Researcher: The starting design is a nanobody against the addiction module toxin RelE from Alteromonadales, with each chain numbered sequentially.

Target: MTEKLKNKHVGTHFTVEHCDKAIDSFEDALVSVSPHKKKKTVTNAIIQLIDRLANGKRMSKENFPQEGNLPQGKGKFNAFKKIPVRAYCWLSTKHPNTYFISHYTYKDKQKLDKRDIDKVHANWNSKEK

Nanobody: QVQLVESGGGLVRTGGSLRLSCAASGSSLSSYVVKWYRQAPGLQREWIATIPPFFEPNYASSVEGRFTGSRENEETVYLYLNNLEPEDTAVYYCEVYDSKTGRRYWGQGTQVTVSS

How does it sit?

Modeller: CDR2 supplies much of the interface, with F55 lying against a largely hydrophobic target patch. CDR1, CDR3 and the framework add contacts, including a salt bridge from E64 to target K76. All structures and outcomes here are computed, with no affinity measured. Each step mutates the baseline, the best nanobody so far, and carries forward only if it improves on it.

Researcher: Start with F54E+F55M+Y97L. In CDR2, F54 rests on target R58, and F55 on target F14, L53, G56, M59 and Y99. In CDR3, Y97 meets target P96.

Modeller: The variant underperforms in silico. E54 only grazes the target, M55 loses target M59, and L97 still reaches target P96. Three aromatic rings go at once, so no single mutation can be blamed.

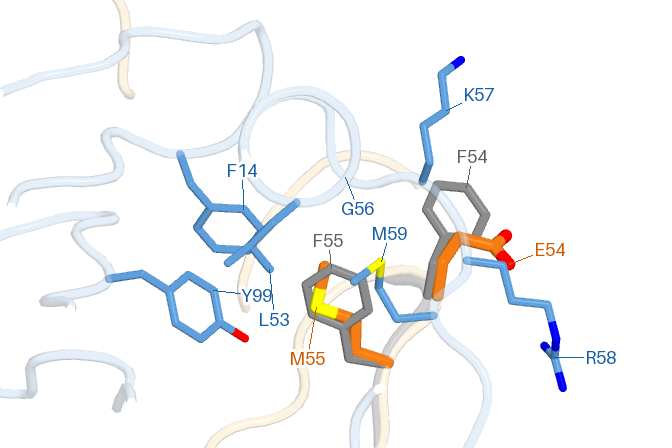
F55M and F54E near target F14, R58 and M59, with old side chains gray, new ones orange and target residues blue. Dashes in these pictures mark polar contacts in a single prediction; the text follows the consensus of the predictions, so the two can differ.

Researcher: What about V33M, where CDR1 touches target F14?

Modeller: Predicted binding is weaker. Methionine keeps that contact and adds target L91, but the space may suit a compact side chain better.

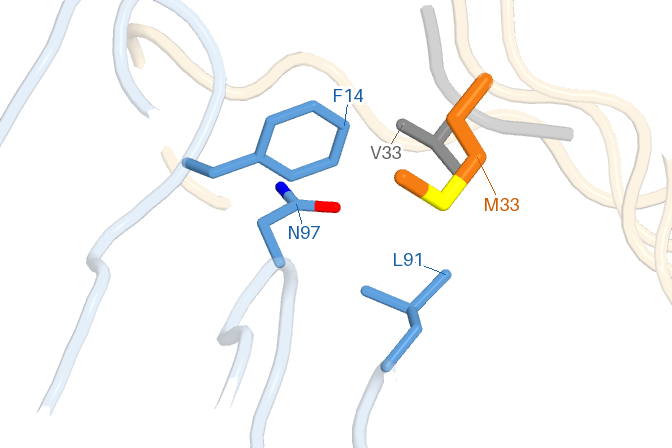
V33M with target F14, L91 and N97.

Researcher: And F54W+N58S+Y59Q, all in CDR2? F54 lies on target R58, N58 meets target G75 and hydrogen-bonds to the target's K76 backbone, and Y59 brushes target G75.

Modeller: The predicted effect is strongly negative, with no reliable pose. Losing the asparagine's hydrogen bond could contribute, though it isn't isolated.

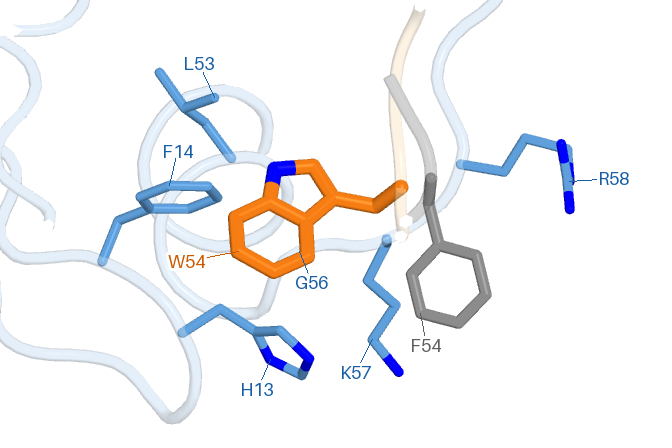
F54W overlaid on the baseline pose, near target R58.

Researcher: Take S28I+S31L+N58D. In CDR1, S28 has no lasting contact and S31 skims target H13. N58 has its backbone bond to target K76.

Modeller: It underperforms badly in silico and cannot be placed confidently. Aspartate lacks asparagine's hydrogen-bond donor, but the two added hydrophobic groups may matter too.

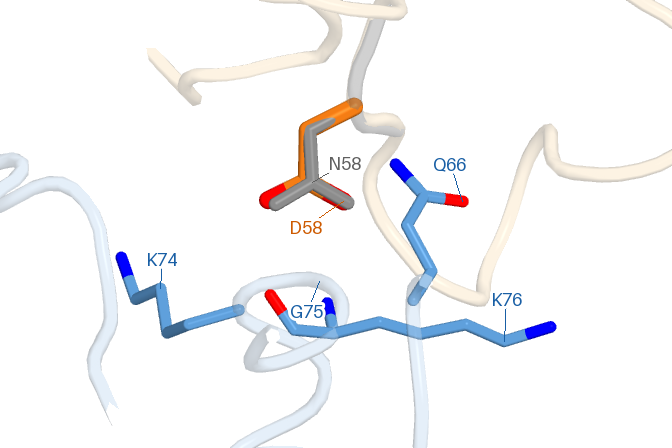
N58D overlaid on the baseline pose, near target G75 and K76.

Researcher: How does V33W fare, putting an indole beside target F14?

Modeller: Predicted binding is far weaker, and the pose becomes uncertain. Together with methionine, this suggests little spare room.

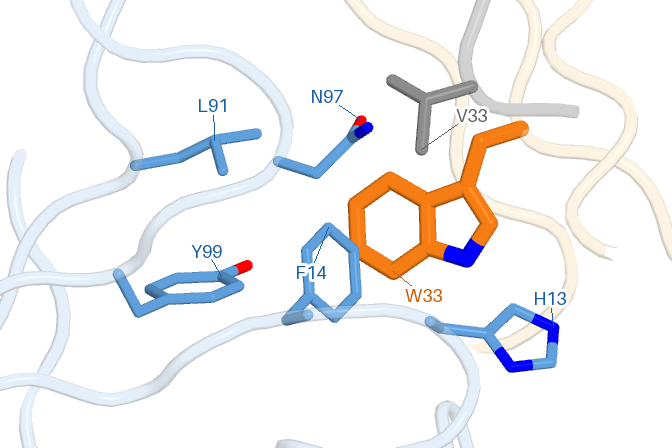
V33W with target F14, L91 and N97.

Researcher: P53 in CDR2 only brushes target H13. What does P53K do?

Modeller: It has a large negative predicted effect, leaving no dependable pose. So light a contact hardly explains that; proline's rigid ring may instead shape the loop.

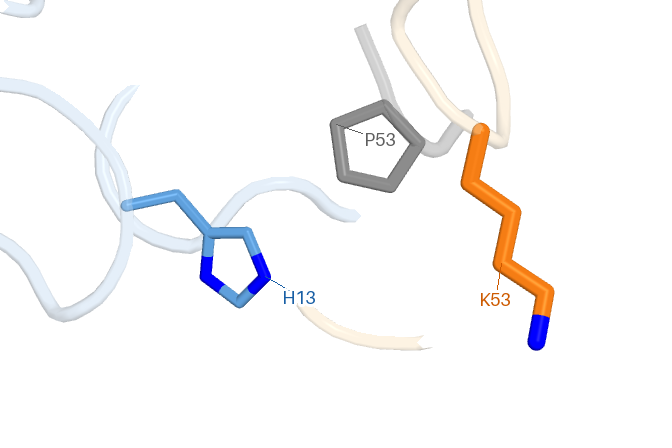
P53K beside target H13.

Researcher: Consider V33L+F55L+N58S. V33 and F55 both touch target F14, and N58 bonds to target K76.

Modeller: This falls far below the baseline in silico, without a settled pose. Three contact positions change together, so their shares are unknown.

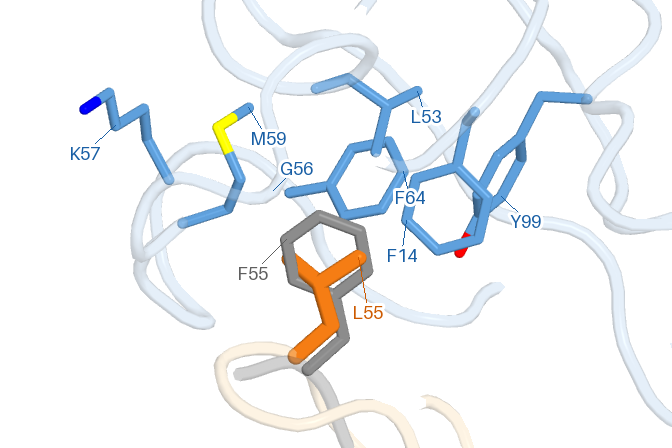
F55L with target F14, L53, M59 and Y99.

Researcher: What about S99R? That CDR3 serine makes no steady contact.

Modeller: Predicted binding is stronger, and S99R joins the baseline. Arginine lies against target H13, F14 and N97 and hydrogen-bonds to the target's T12 and H13 backbone, although framework W47 loses target G75. Its length probably lets it reach surface that serine cannot.

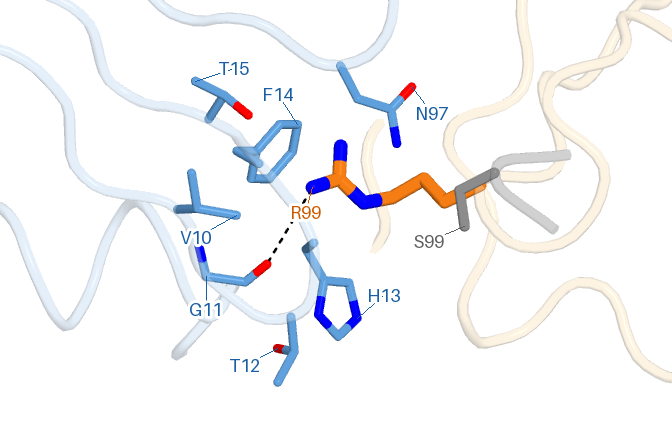
S99R with target T12, H13, F14 and N97.

Researcher: And F54E alone, replacing the ring on target R58?

Modeller: It outperforms the baseline in silico and is kept. Glutamate only grazes target G56 and R58, while binder P52, P53 and F55 gain target L91, H13 and K57, respectively. A resettled loop or favorable charge near the target's arginine could explain the gain, though no salt bridge appears.

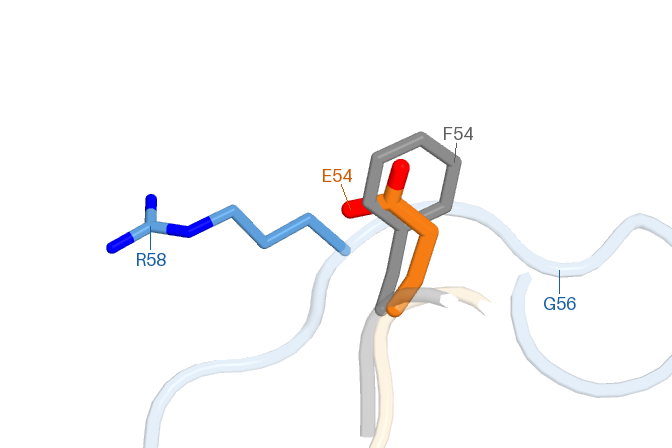
F54E with target G56 and R58.

Researcher: Now N58H. The asparagine rests on target G75 and K76, bonding to the latter's backbone.

Modeller: The predicted effect is negative. Histidine switches to target L91 and Y99, hydrogen-bonding to the tyrosine. Binder S31 and T50 gain contacts, but K35 and R99 lose bonds to the target's T93 and T12 backbone. In this setting the trade apparently doesn't pay.

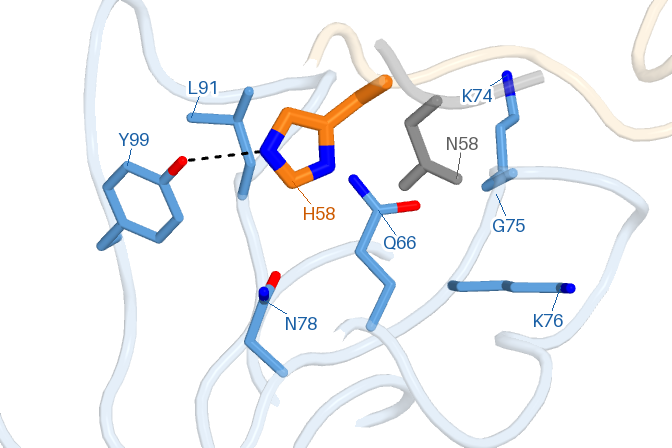
N58H with target K76, L91 and Y99.

Researcher: What if N58D alone alters that same bond to target K76?

Modeller: Predicted binding is much weaker, with no trustworthy pose. Aspartate has nearly the same shape, so the likely problem is a negative charge replacing a donor beside backbone oxygen.

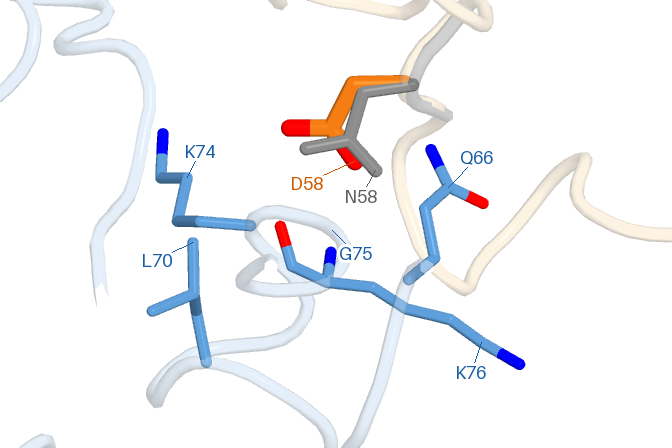
N58D overlaid on the baseline pose, near target G75 and K76.

Researcher: Next is F55L+N58H+K100S. F55 covers its target patch, now including K57 and F64. N58 holds target K76, and K100 in CDR3 has no steady partner.

Modeller: The combination outperforms in silico, and all three enter the baseline. L55 keeps target F14, L53, G56, M59 and Y99, H58 again engages target L91 and Y99, and S100 stays free. E54 gains a bond to the target's R58 backbone. Since histidine alone hurts, its value seems to depend on context. Perhaps leucine eases the fit near target Y99, or removing the lysine helps against a basic target.

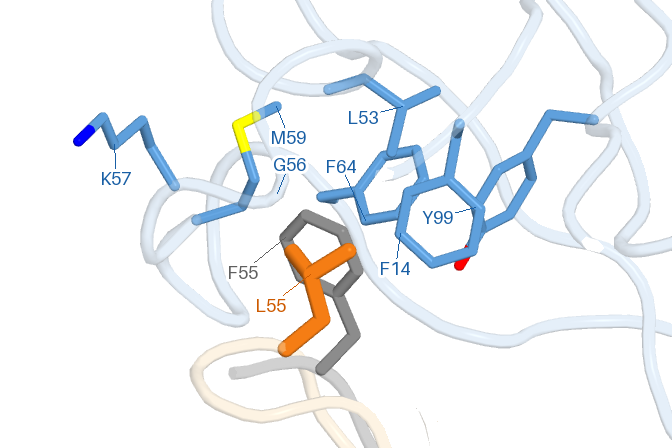
F55L with target F14, L53, M59 and Y99.

Researcher: How about H58M+Y59S+R99Q? H58 holds target L91 and Y99, and Y59 skims target K74 and G75. R99 lies on target H13 and F14, now bonding to target T15 and the G11 backbone.

Modeller: The predicted effect is heavily negative. Q99 preserves those contacts and S59 still skims target G75, but M58 touches only that glycine, and L55 loses target L53. Even a new salt bridge from E54 to target R58 doesn't compensate. The lost histidine contacts are a plausible, unisolated cause.

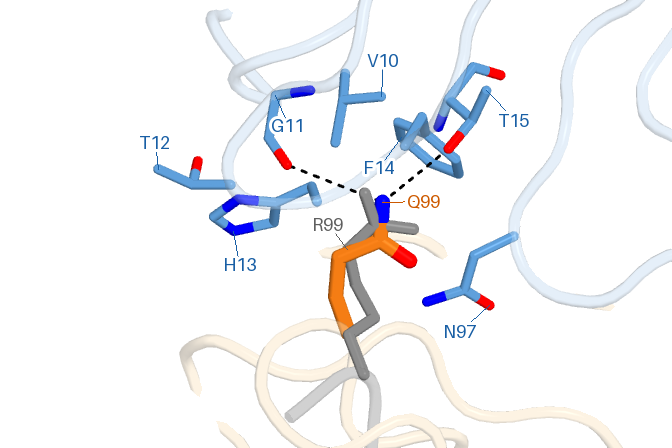
R99Q with target G11, H13, F14 and T15.

Researcher: Then L55A+Y59N+Y97K? L55 fills the hydrophobic patch, Y59 skims target K74 and G75, and Y97 rests on target P96 and N97.

Modeller: Predicted binding is far weaker, and no clear pose emerges. Alanine probably leaves the patch underfilled, though both tyrosines also go.

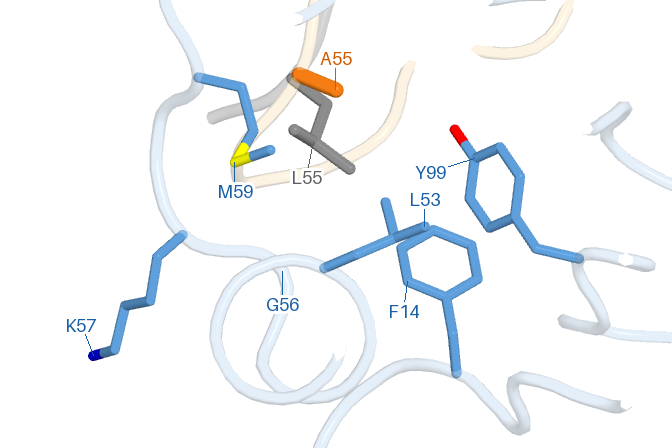
L55A overlaid on the baseline pose, near target F14, L53 and M59.

Researcher: And E54R+L55S+Y97W? E54 bonds to the target's R58 backbone, L55 covers the patch, and Y97 meets target P96 and N97.

Modeller: It underperforms by a wide margin in silico, with its placement unresolved. Arginine facing arginine and serine on hydrophobic surface both look unfavorable, but neither is isolated.

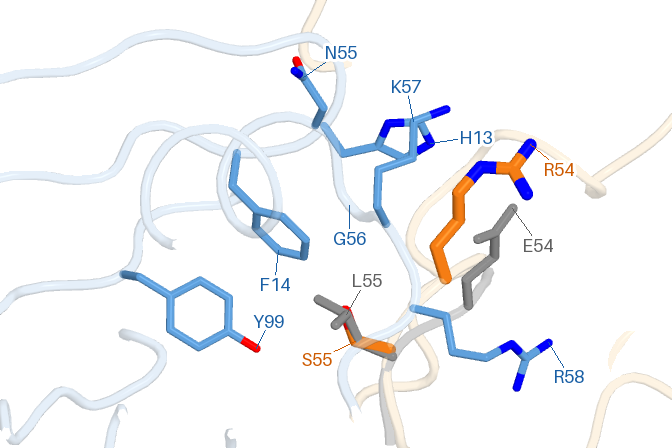
L55S and E54R overlaid on the baseline pose, near target F14 and R58.

Researcher: P53 now sits against target H13. What does P53S do?

Modeller: Its predicted effect is negative, even though serine hydrogen-bonds to that histidine. As with lysine, losing proline's rigidity may be the cost.

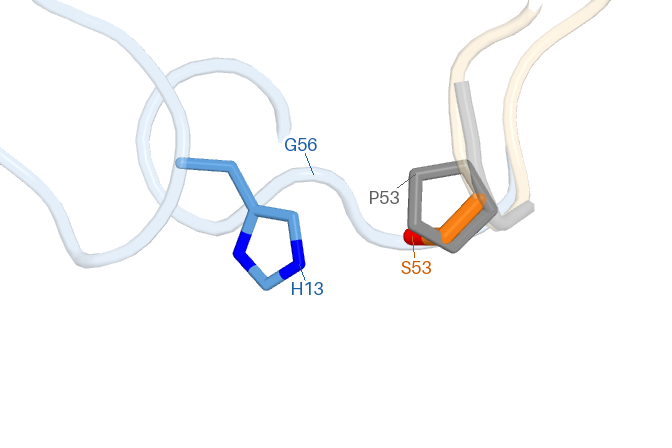
P53S with target H13 and G56.

Researcher: What of V33L alone, against target F14?

Modeller: Predicted binding is weaker. Leucine adds target N97, but binder S31 and E54 lose their hydrogen bonds and P52 loses target F14. The extra bulk seems to disturb neighboring contacts.

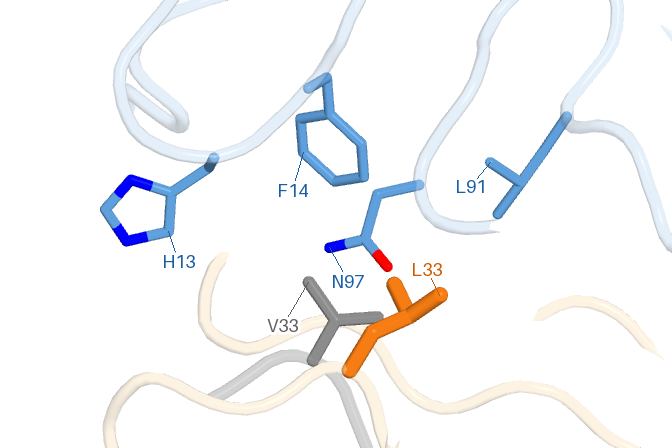
V33L with target H13, F14 and N97.

Researcher: And Y97V, at the ring resting on target P96 and N97?

Modeller: It underperforms severely in silico, with no convincing pose. Valine is probably too short to replace tyrosine's broad face against the proline.

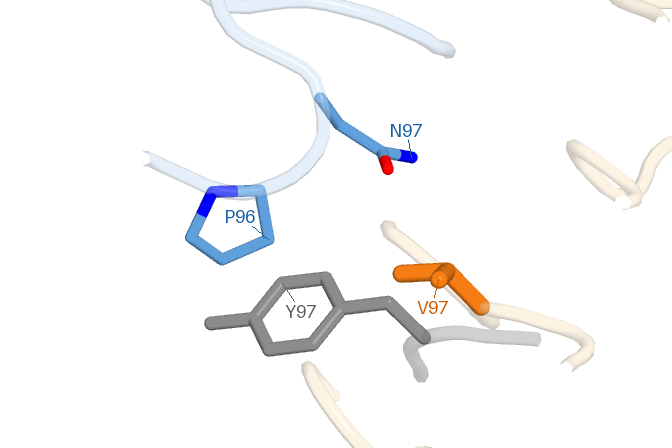
Y97V overlaid on the baseline pose, near target P96 and N97.

Researcher: Which design comes out best?

Modeller: The one carrying F54E+F55L+N58H+S99R+K100S. Its modelled interface is confident, and its predicted binding is far stronger than the starting design's.

Final sequence: QVQLVESGGGLVRTGGSLRLSCAASGSSLSSYVVKWYRQAPGLQREWIATIPPELEPHYASSVEGRFTGSRENEETVYLYLNNLEPEDTAVYYCEVYDRSTGRRYWGQGTQVTVSS

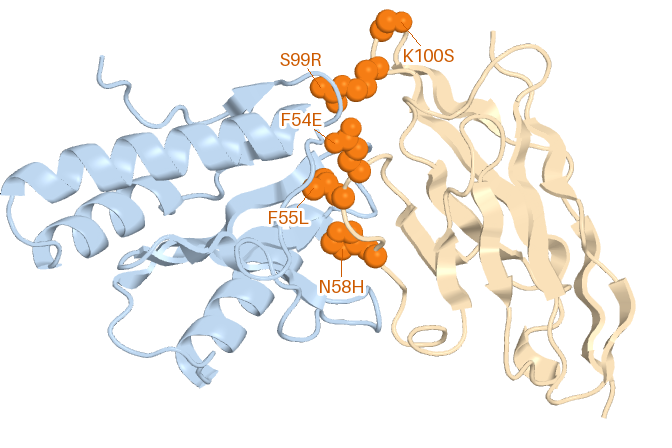
The final complex, with the target pale blue, the binder pale orange and side chains that differ from the start as orange spheres.

Researcher: So what does this target want from a binder?

Modeller: The predictions favor a substantial hydrophobic side chain at binder position 55 against target F14, L53, M59 and Y99, with compact valine at 33 and proline at 53. They favor glutamate at 54 near target R58, tyrosine at 97 on target P96, and a long hydrogen-bonding side chain at 99, best supported for arginine, along target G11 to T15. Position 58 appears to need a hydrogen-bonding partner for the target: asparagine for K76, or histidine for Y99 when accompanied by L55 and S100.

They argue against extra bulk at 33, replacing P53, aspartate at 58 and valine at 97. Very small side chains at 55 also look unfavorable, though that evidence comes only from combined mutations.